The site on this target, a DUF4248 domain-containing protein from Aquimarina, poses a mixed chemical problem. Its helices and loops set aromatic and aliphatic side chains among lysines and polar groups, so an antibody Fv has to cover greasy surface while finding partners for the charges and hydrogen-bonding groups it buries. All structures and binding outcomes here are computed, and none has been measured.

Target: MSGTIGKTNKRYKAVSKTVLHQAYQCSPYTFRQWIKKINRKLGSYSGGLYTPKQVKIIIDHLGEPPLLEDVIYQSKY

Starting Fv: VH: DVKLQESGGGLVQPGGSLKLSCAASGFTLDDDQYSWVRQTPEKRLEWVAYISTGDGSTYYPDTVKGRFTISRDNAKNTLYLQMNSLKEDTAMYYCARKTLYKRYGLLMDVWGAGTTVTVSS VL: DIQMTQSPSSLSASLGGKVTITCKASQDIYKHVAWYQHKPGKGPRLLIHYADTLQPGIPSRFSGSGSGRDYSFSISNLEPEDIATYYCLQHYDPTTFGGGTKLEIK

Predicted complex (target, then binder):
Amino acid sequence: MSGTIGKTNKRYKAVSKTVLHQAYQCSPYTFRQWIKKINRKLGSYSGGLYTPKQVKIIIDHLGEPPLLEDVIYQSKY
Amino acid sequence: DVKLQESGGGLVQPGGSLKLSCAASGFTLDDDQYSWVRQTPEKRLEWVAYISTGDGSTYYPDTVKGRFTISRDNAKNTLYLQMNSLKEDTAMYYCARKTLYKRYGLLMDVWGAGTTVTVSS
Amino acid sequence: DIQMTQSPSSLSASLGGKVTITCKASQDIYKHVAWYQHKPGKGPRLLIHYADTLQPGIPSRFSGSGSGRDYSFSISNLEPEDIATYYCLQHYDPTTFGGGTKLEIK
Repeated sequence: MSGTIGKTNKRYKAVSKTVLHQAYQCSPYTFRQWIKKINRKLGSYSGGLYTPKQVKIIIDHLGEPPLLEDVIYQSKY
Repeated sequence: DVKLQESGGGLVQPGGSLKLSCAASGFTLDDDQYSWVRQTPEKRLEWVAYISTGDGSTYYPDTVKGRFTISRDNAKNTLYLQMNSLKEDTAMYYCARKTLYKRYGLLMDVWGAGTTVTVSS
Repeated sequence: DIQMTQSPSSLSASLGGKVTITCKASQDIYKHVAWYQHKPGKGPRLLIHYADTLQPGIPSRFSGSGSGRDYSFSISNLEPEDIATYYCLQHYDPTTFGGGTKLEIK
């Protein structure tokens, strides 16, 4: 069997909306539409950053972005 | 078996109004996002209305803004397009469901068969 | 808005042959391209998303490729049921269709 299904235990960074939509390689408008279903679960975006917990909620909903390294801590650095 | 079915098209004079319906079966409207897309006589496809999940925010291109209104009635499981002040709006009108594909975003993967609107003097 | 320049506007090809349709975006769209088949009397049918990923149930004779601004769609082993108009769609920011390509089979 190929191991754990679905969610990951990666250490997510606190990142801005801009970093997130760039990691997904989509426009800010498009990203806003993608996450609308989970807005209540996400709670507020304040201080210019999503918390690591909020980033995890987004990734659980959307799947891993193409530029995953922009939103996680990487051990090789 | 997931299905969308448009109705309410017809012949209308310039300046007139028409309300299109899009009935959903096999799923509930309040789980996804929806668009109205039209095909012009020149065979161009154009987005004309969009309604998001959750808060029900609506969006329109400038060509129809102020004249068209998208809405939904979740109790009837039906999407609507109110079209007013009709002019160069002759087209086949489709409703479409936007579904989230993880990693890939929102895609219009379920479409109705369309309803024809003809604006003719 | 992001412009999608689709070419050619029409094609005529033989049964069993291969055709290729292209779409060029006015900016990078990061493979956020879908391809649709449209037949009269039916709604558009999603064939390919993310430039190259086939929808379930779509025959492998349909294929897509591309990156950046330049995207291609091909049908091999053409069958009579492939007579349709084909559209590209970008969904990077908001949504723009290409002008369409009418395919006829002689």

Numbering runs sequentially along each chain and follows no antibody scheme. Binder residues carry VH or VL, and residues without a prefix are the target's. Each mutant is built on and compared with the best design so far, the reference.

In the starting model, VH CDR-H2 gathers around Q33 and K36, while CDR-H3 reaches W34, H61 and L62. The VL loops lie mainly along the stretch from Q25 to T30.

## Mutant 1: VL 92

Under VL Y92→M, predicted affinity goes down. In CDR-L3, the tyrosine lies along Q25, C26 and S27, with its backbone hydrogen-bonded to S27 and T30. Methionine keeps only the packing on C26, although neighbouring VL D93 picks up Y29 and T30. A flexible chain probably holds this backbone in register less well than the ring does.

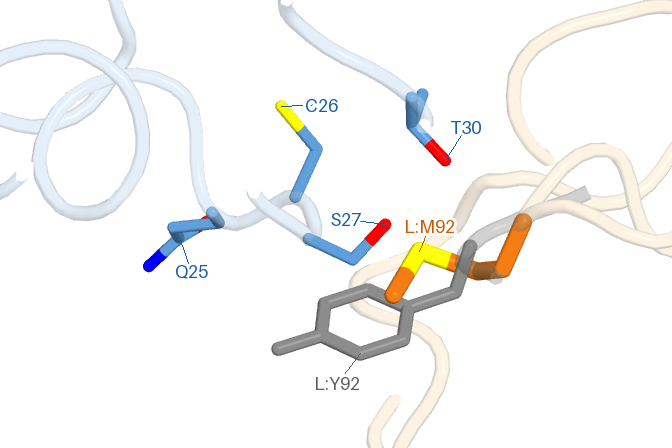
VL Y92→M beside Q25, C26, S27 and T30, with the old side chain gray, the new one orange and target residues blue. Each close-up shows one of several predicted models, with close polar atoms joined by dashes; the text counts only contacts that most of the models share.

## Mutant 2: VL 32

With VL H32→I, the reference is expected to remain by far the better binder. This CDR-L1 histidine hydrogen-bonds to the Q25 backbone and rests against W34. The mutant yields no reliable pose, but isoleucine can supply neither that bond nor a flat ring, which may explain the loss.

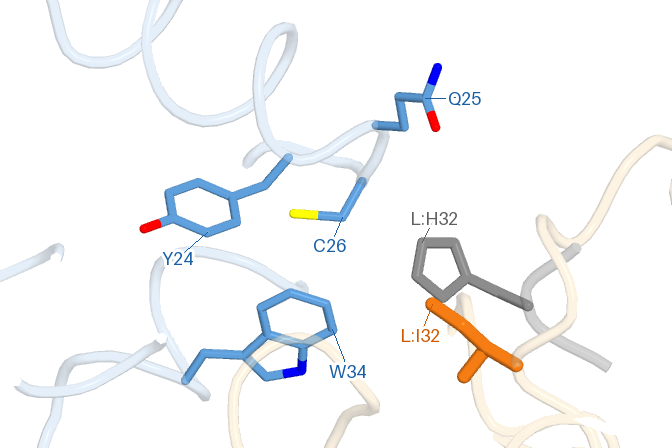
VL H32→I with Y24, Q25, C26 and W34.

## Mutant 3: VH 31, 52 and 106

The VH D31→Y/VH S52→D/VH L106→Q mutant is predicted to bind far worse. In the reference, the VH D31 backbone bonds to K37, VH S52 bonds to K36, and VH L106 packs against Q33 and W34. The mutant cannot be placed with confidence, and the three mutations cannot be told apart.

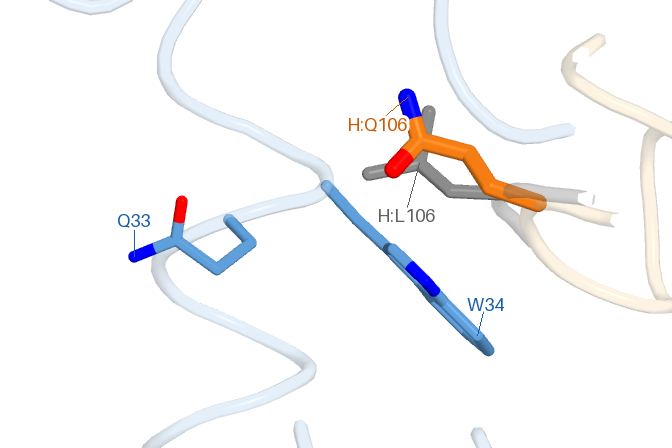
VH L106→Q with Q33 and W34.

## Mutant 4: VL 53

Against the reference, VL T53→R wins on predicted affinity. Neither residue at this CDR-L2 position touches the target consistently. The differences appear in CDR-H3, where VH L100 gains W34 and VH R103 gains Y24, while VH K102 lets go of D60 and G63. Better coverage of the aromatics may help, but the contacts do not show how the arginine brings it about. The mutation is carried forward.

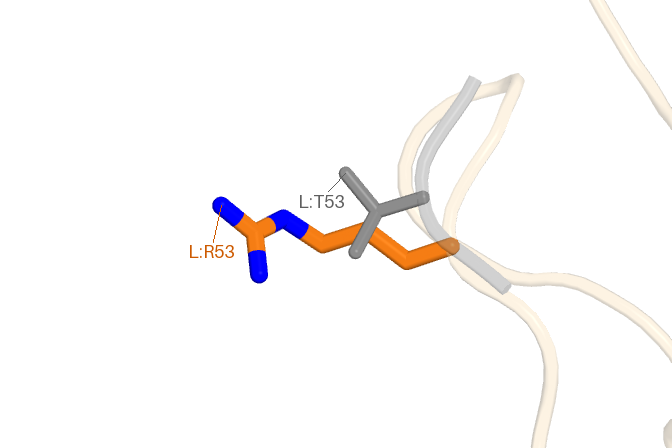
VL T53→R, with no target residue near enough to draw.

## Mutant 5: VL 92

Following VL Y92→W, predicted binding is sharply reduced. The tyrosine here packs on C26 and S27, and its backbone bonds to S27 and T30. The larger indole may fit this loop poorly, though without a trustworthy pose that is a guess.

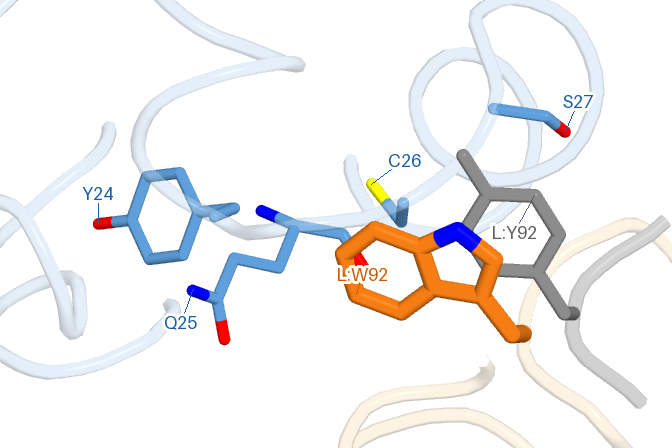
VL Y92→W laid onto the earlier design's pose, with Y24, Q25, C26 and S27.

## Mutant 6: VH 32 and 52, VL 30

Under VH D32→L/VH S52→R/VL Y30→E, computed affinity falls steeply. In the reference, VH D32 forms a salt bridge with K37, VH S52 bonds to K36, and VL Y30 leans on Q25. No convincing complex emerges. Removing an acid and adding a base beside the target's lysines looks unfavorable, although the lost tyrosine could matter too.

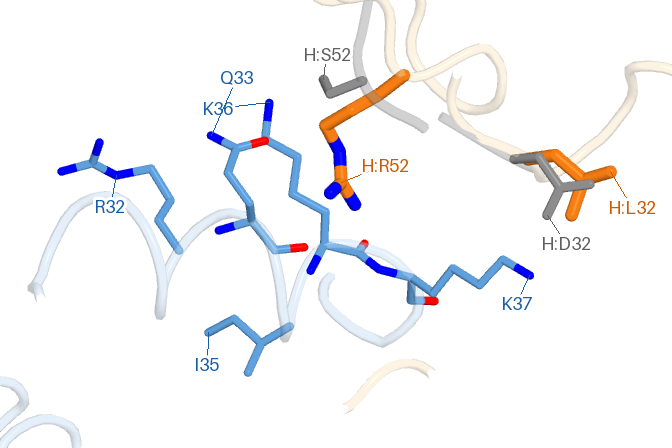
VH S52→R/VH D32→L laid onto the earlier design's pose, with R32, Q33, K36 and K37.

## Mutant 7: VH 50, 102 and 103

If VH Y50→M/VH K102→R/VH R103→L goes ahead, the reference is predicted to be much the stronger binder. VH Y50 hydrogen-bonds to Q33 and VH K102 touches L62, while VH R103 packs on Y24 and P66 and pairs its backbone with that of L62. The mutant has no dependable pose, perhaps because two separate parts of the interface are disturbed together.

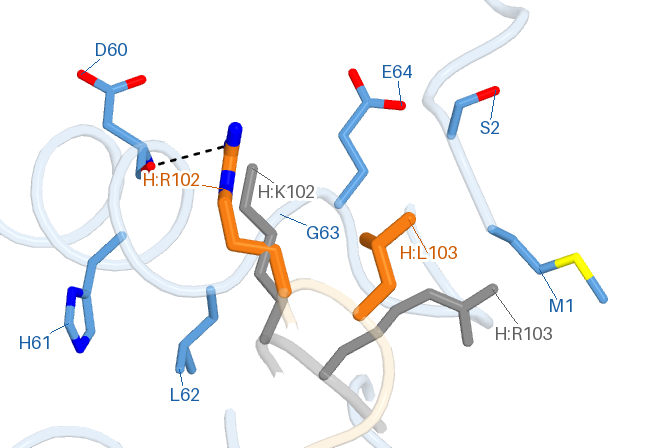
VH R103→L/VH K102→R with D60, H61, L62, G63 and E64.

## Mutant 8: VL 91

When VL H91→D is compared with the reference, its predicted binding is better. Both side chains merely graze T30 from CDR-L3, but VH R103 now also packs against W34. The aspartate may act indirectly, by settling CDR-H3 or by complementing a lysine-rich target. It joins VL R53 in the reference.

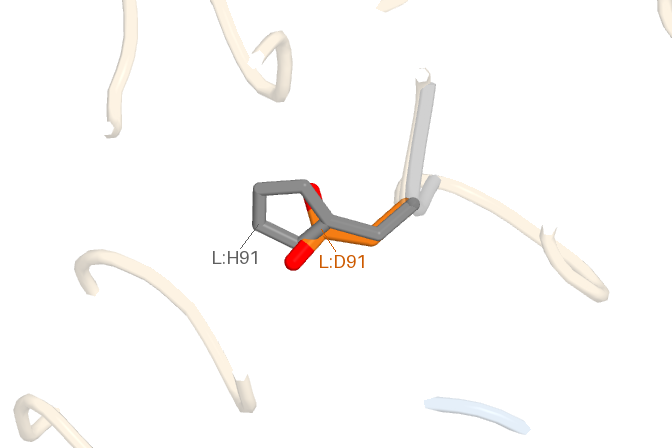
VL H91→D, with no target residue within drawing range.

## Mutant 9: VL 91

VL D91→K loses to the reference on predicted affinity. Lysine also just brushes T30, and the contact between VH R103 and W34 disappears. That contact is present with aspartate and absent with histidine or lysine, which suggests that a small acid here helps position CDR-H3.

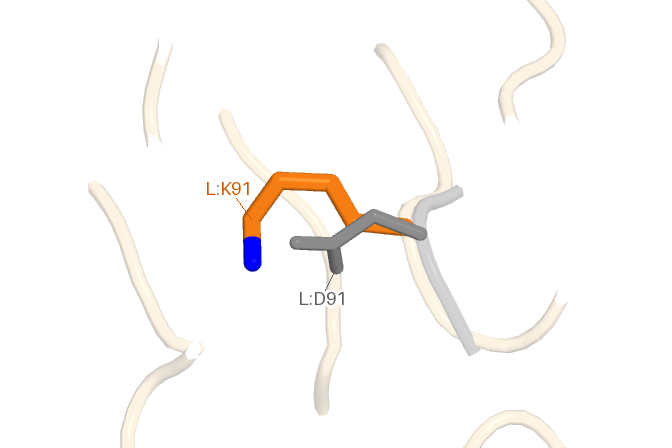
VL D91→K, with no target residue close enough to show.

## Mutant 10: VH 50 and 103, VL 92

Following VH Y50→I/VH R103→F/VL Y92→H, modelled binding is reduced. Isoleucine gives up Q33, and nearby VH S52 and VH S57 lose their bonds to K36. Phenylalanine preserves the packing on Y24, W34 and P66, but cannot replace the arginine's hydrogen bond to the E64 backbone. Histidine keeps C26 while covering less of that loop. Any of these losses could contribute.

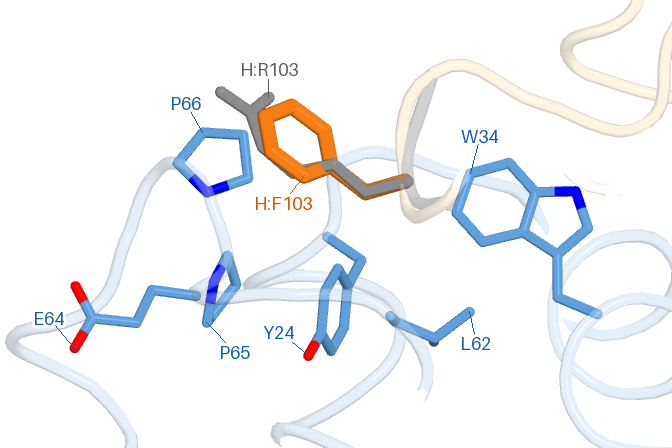
VH R103→F with Y24, W34, L62, E64 and P66.

## Mutant 11: VH 50 and 52, VL 30

Under VH Y50→R/VH S52→R/VL Y30→R, predicted affinity drops a long way. The original residues engage Q33, K36 and Q25 respectively, and the mutant finds no credible pose. Crowding and charge repulsion near K36 are plausible causes. VH S52→R also features in mutant 6, but never on its own.

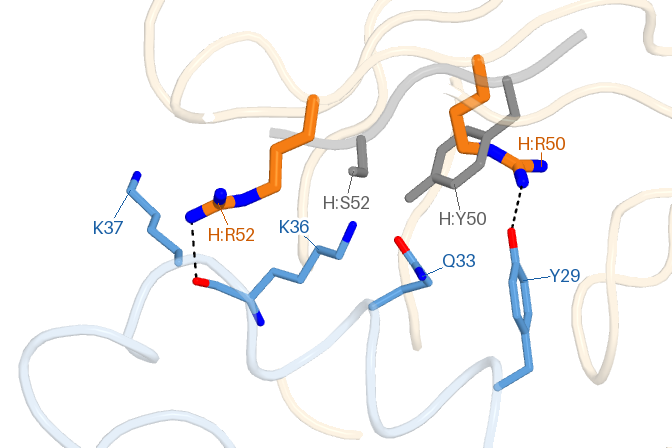
VH S52→R/VH Y50→R with Y29, Q33, K36 and K37.

## Mutant 12: VH 99, VL 94 and 95

With VH T99→V/VL P94→I/VL T95→Y, the reference is predicted to be outperformed. Only VL 94 holds a steady target contact, packing on Y29 as either proline or isoleucine. Meanwhile VH S52 and VH Y59 lose hydrogen bonds to K36 and Q33, and VH T53 leaves K37, so the contacts do not explain the gain. Better support for the CDR3 loops is one possibility. All three mutations are kept, with no way to credit any one.

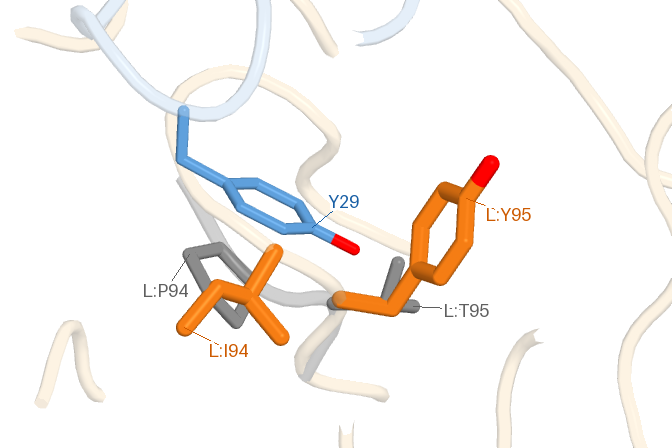
VL P94→I/VL T95→Y with Y29.

## Mutant 13: VH 50 and 106, VL 92

The VH Y50→N/VH L106→R/VL Y92→L mutant is judged far worse in computed binding. Asparagine bonds to Y29 instead of Q33, and arginine scarcely reaches Q33 and W34. Leucine retains the backbone bonds at VL 92 but packs only on C26. The whole pose shifts and the salt bridge from VH D32 to K37 breaks, so the damage seems to spread beyond the mutated positions.

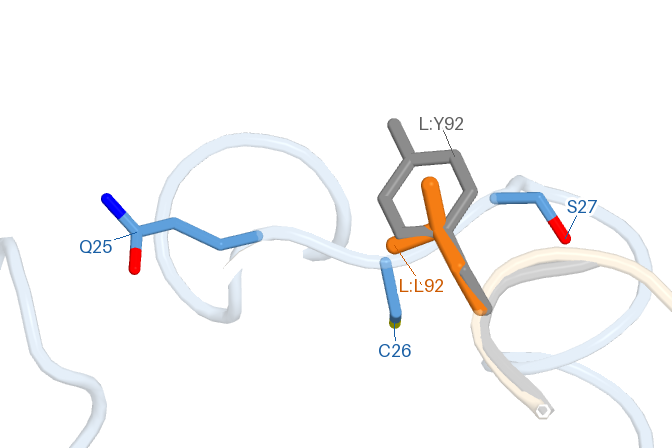
VL Y92→L with Q25, C26 and S27.

## Mutant 14: VL 92

Against the current reference, VL Y92→W loses on predicted affinity, less heavily than it did in mutant 5. This time there is a pose. Tryptophan keeps C26, S27 and the backbone bonds, and trades packing on Q25 for a hydrogen bond to its backbone, while VH T53 gains K36 and K37. These contacts do not account for the loss, but tyrosine is preferred in both backgrounds.

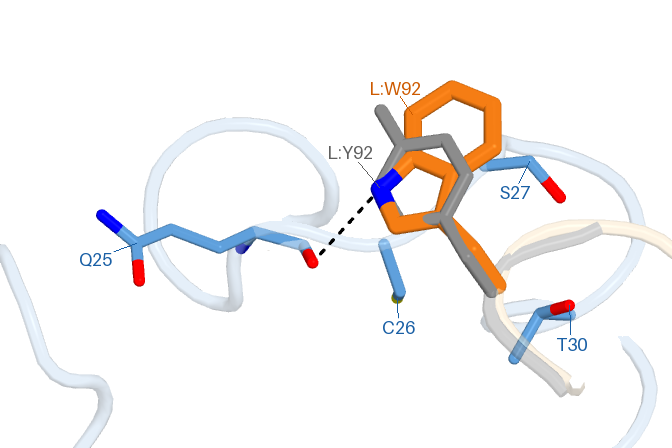
VL Y92→W with Q25, C26, S27 and T30.

## Mutant 15: VH 52, 100 and 103

Following VH S52→A/VH L100→H/VH R103→Y, predicted binding is greatly reduced. In the reference, VH S52 rests on K36 and VH L100 on W34 and H61, while VH R103 spans Y24, W34, L62 and P66. The mutant's placement is uncertain. Rigid, polar rings may fit this hydrophobic patch less well than leucine and the pliable stem of arginine.

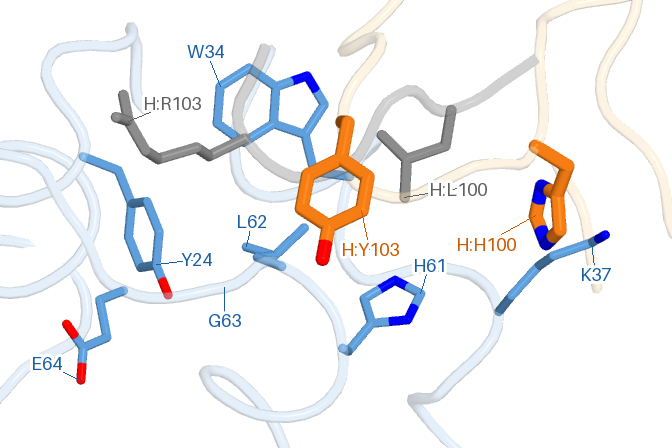
VH R103→Y/VH L100→H laid onto the earlier design's pose, with Y24, W34, H61, L62 and E64.

## Mutant 16: VH 55, 59 and 106

Under VH D55→G/VH Y59→D/VH L106→F, expected affinity declines. Glycine removes the salt bridge to K36, aspartate replaces packing on Y29 with a hydrogen bond, and phenylalanine still covers Q33 and W34. VH D32 also loses K37, and VH Q33 loses its bond to the backbone of the target's Q33. Leaving both lysines without their salt bridges is a likely cost, though no mutation is isolated.

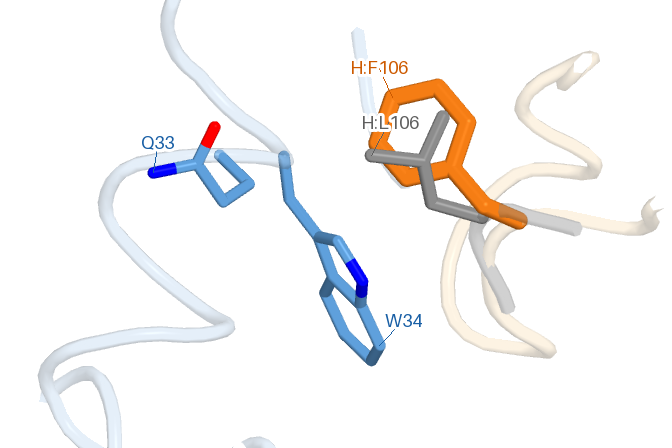
VH L106→F with Q33 and W34.

## Mutant 17: VH 32, 50 and 106

With VH D32→E/VH Y50→E/VH L106→N, the reference is roughly matched in predicted binding. VH E32 preserves the salt bridge to K37, VH E50 bonds to Y29 in place of Q33, and VH N106 still packs on W34. So neither VH Y50 nor VH L106 appears indispensable, although gains and losses may be cancelling. The reference stays unchanged.

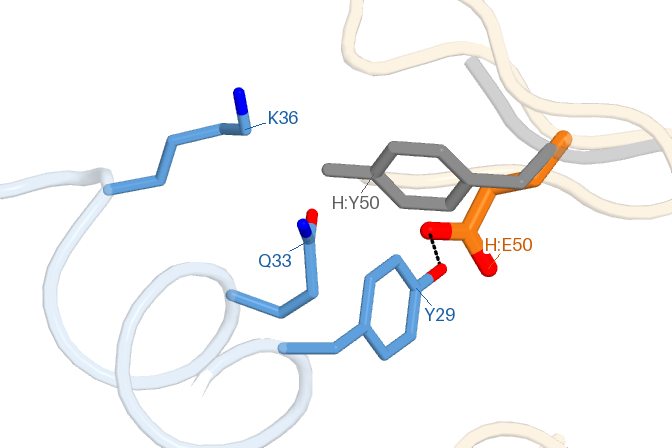
VH Y50→E with Y29, Q33 and K36.

## The resulting design

The best design is mutant 12, which carries VH T99→V/VL T53→R/VL H91→D/VL P94→I/VL T95→Y. It has a confidently modelled interface and is predicted to bind far better than the starting Fv.

Final Fv: VH: DVKLQESGGGLVQPGGSLKLSCAASGFTLDDDQYSWVRQTPEKRLEWVAYISTGDGSTYYPDTVKGRFTISRDNAKNTLYLQMNSLKEDTAMYYCARKVLYKRYGLLMDVWGAGTTVTVSS VL: DIQMTQSPSSLSASLGGKVTITCKASQDIYKHVAWYQHKPGKGPRLLIHYADRLQPGIPSRFSGSGSGRDYSFSISNLEPEDIATYYCLQDYDIYTFGGGTKLEIK

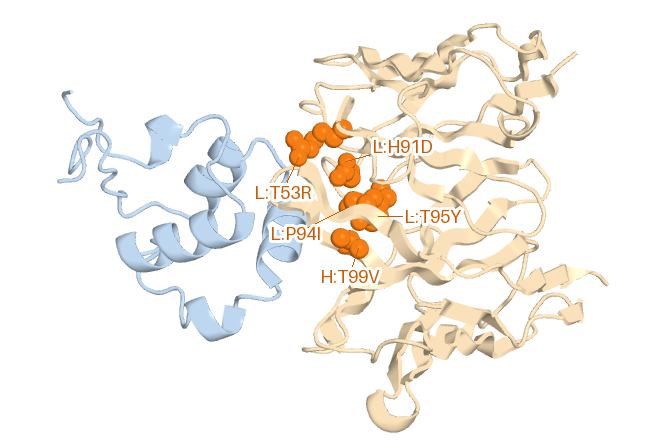
The final complex, with the target pale blue, the binder pale orange and the side chains that differ from the start as orange spheres.

## What the target wants

The clearest preferences, from single mutations, are in VL. The predictions favor tyrosine over methionine or tryptophan at VL 92, along the Q25 to S27 loop, and histidine over isoleucine at VL 32, between Q25 and W34. They also favor aspartate at VL 91 and arginine at VL 53, both apparently acting indirectly. VL I94, against Y29, is supported only together with VL Y95 and VH V99.

The VH preferences rest on combined mutations and are less certain. The models favor acids at VH 32 and VH 55 for K37 and K36, with a small serine at VH 52. The patch around Y24, W34, H61, L62 and P66 suits leucine at VH 100 and arginine at VH 103, which offers both packing and a hydrogen bond to the E64 backbone. VH 50 and VH 106 allow some latitude, since glutamate and asparagine are tolerated there alongside VH E32.

The predictions argue against putting positive charge near the target's lysines or at VL 91, stripping away the salt bridges, and replacing several contact residues at once. The modelled gains come from keeping the main contacts and adjusting the residues around them.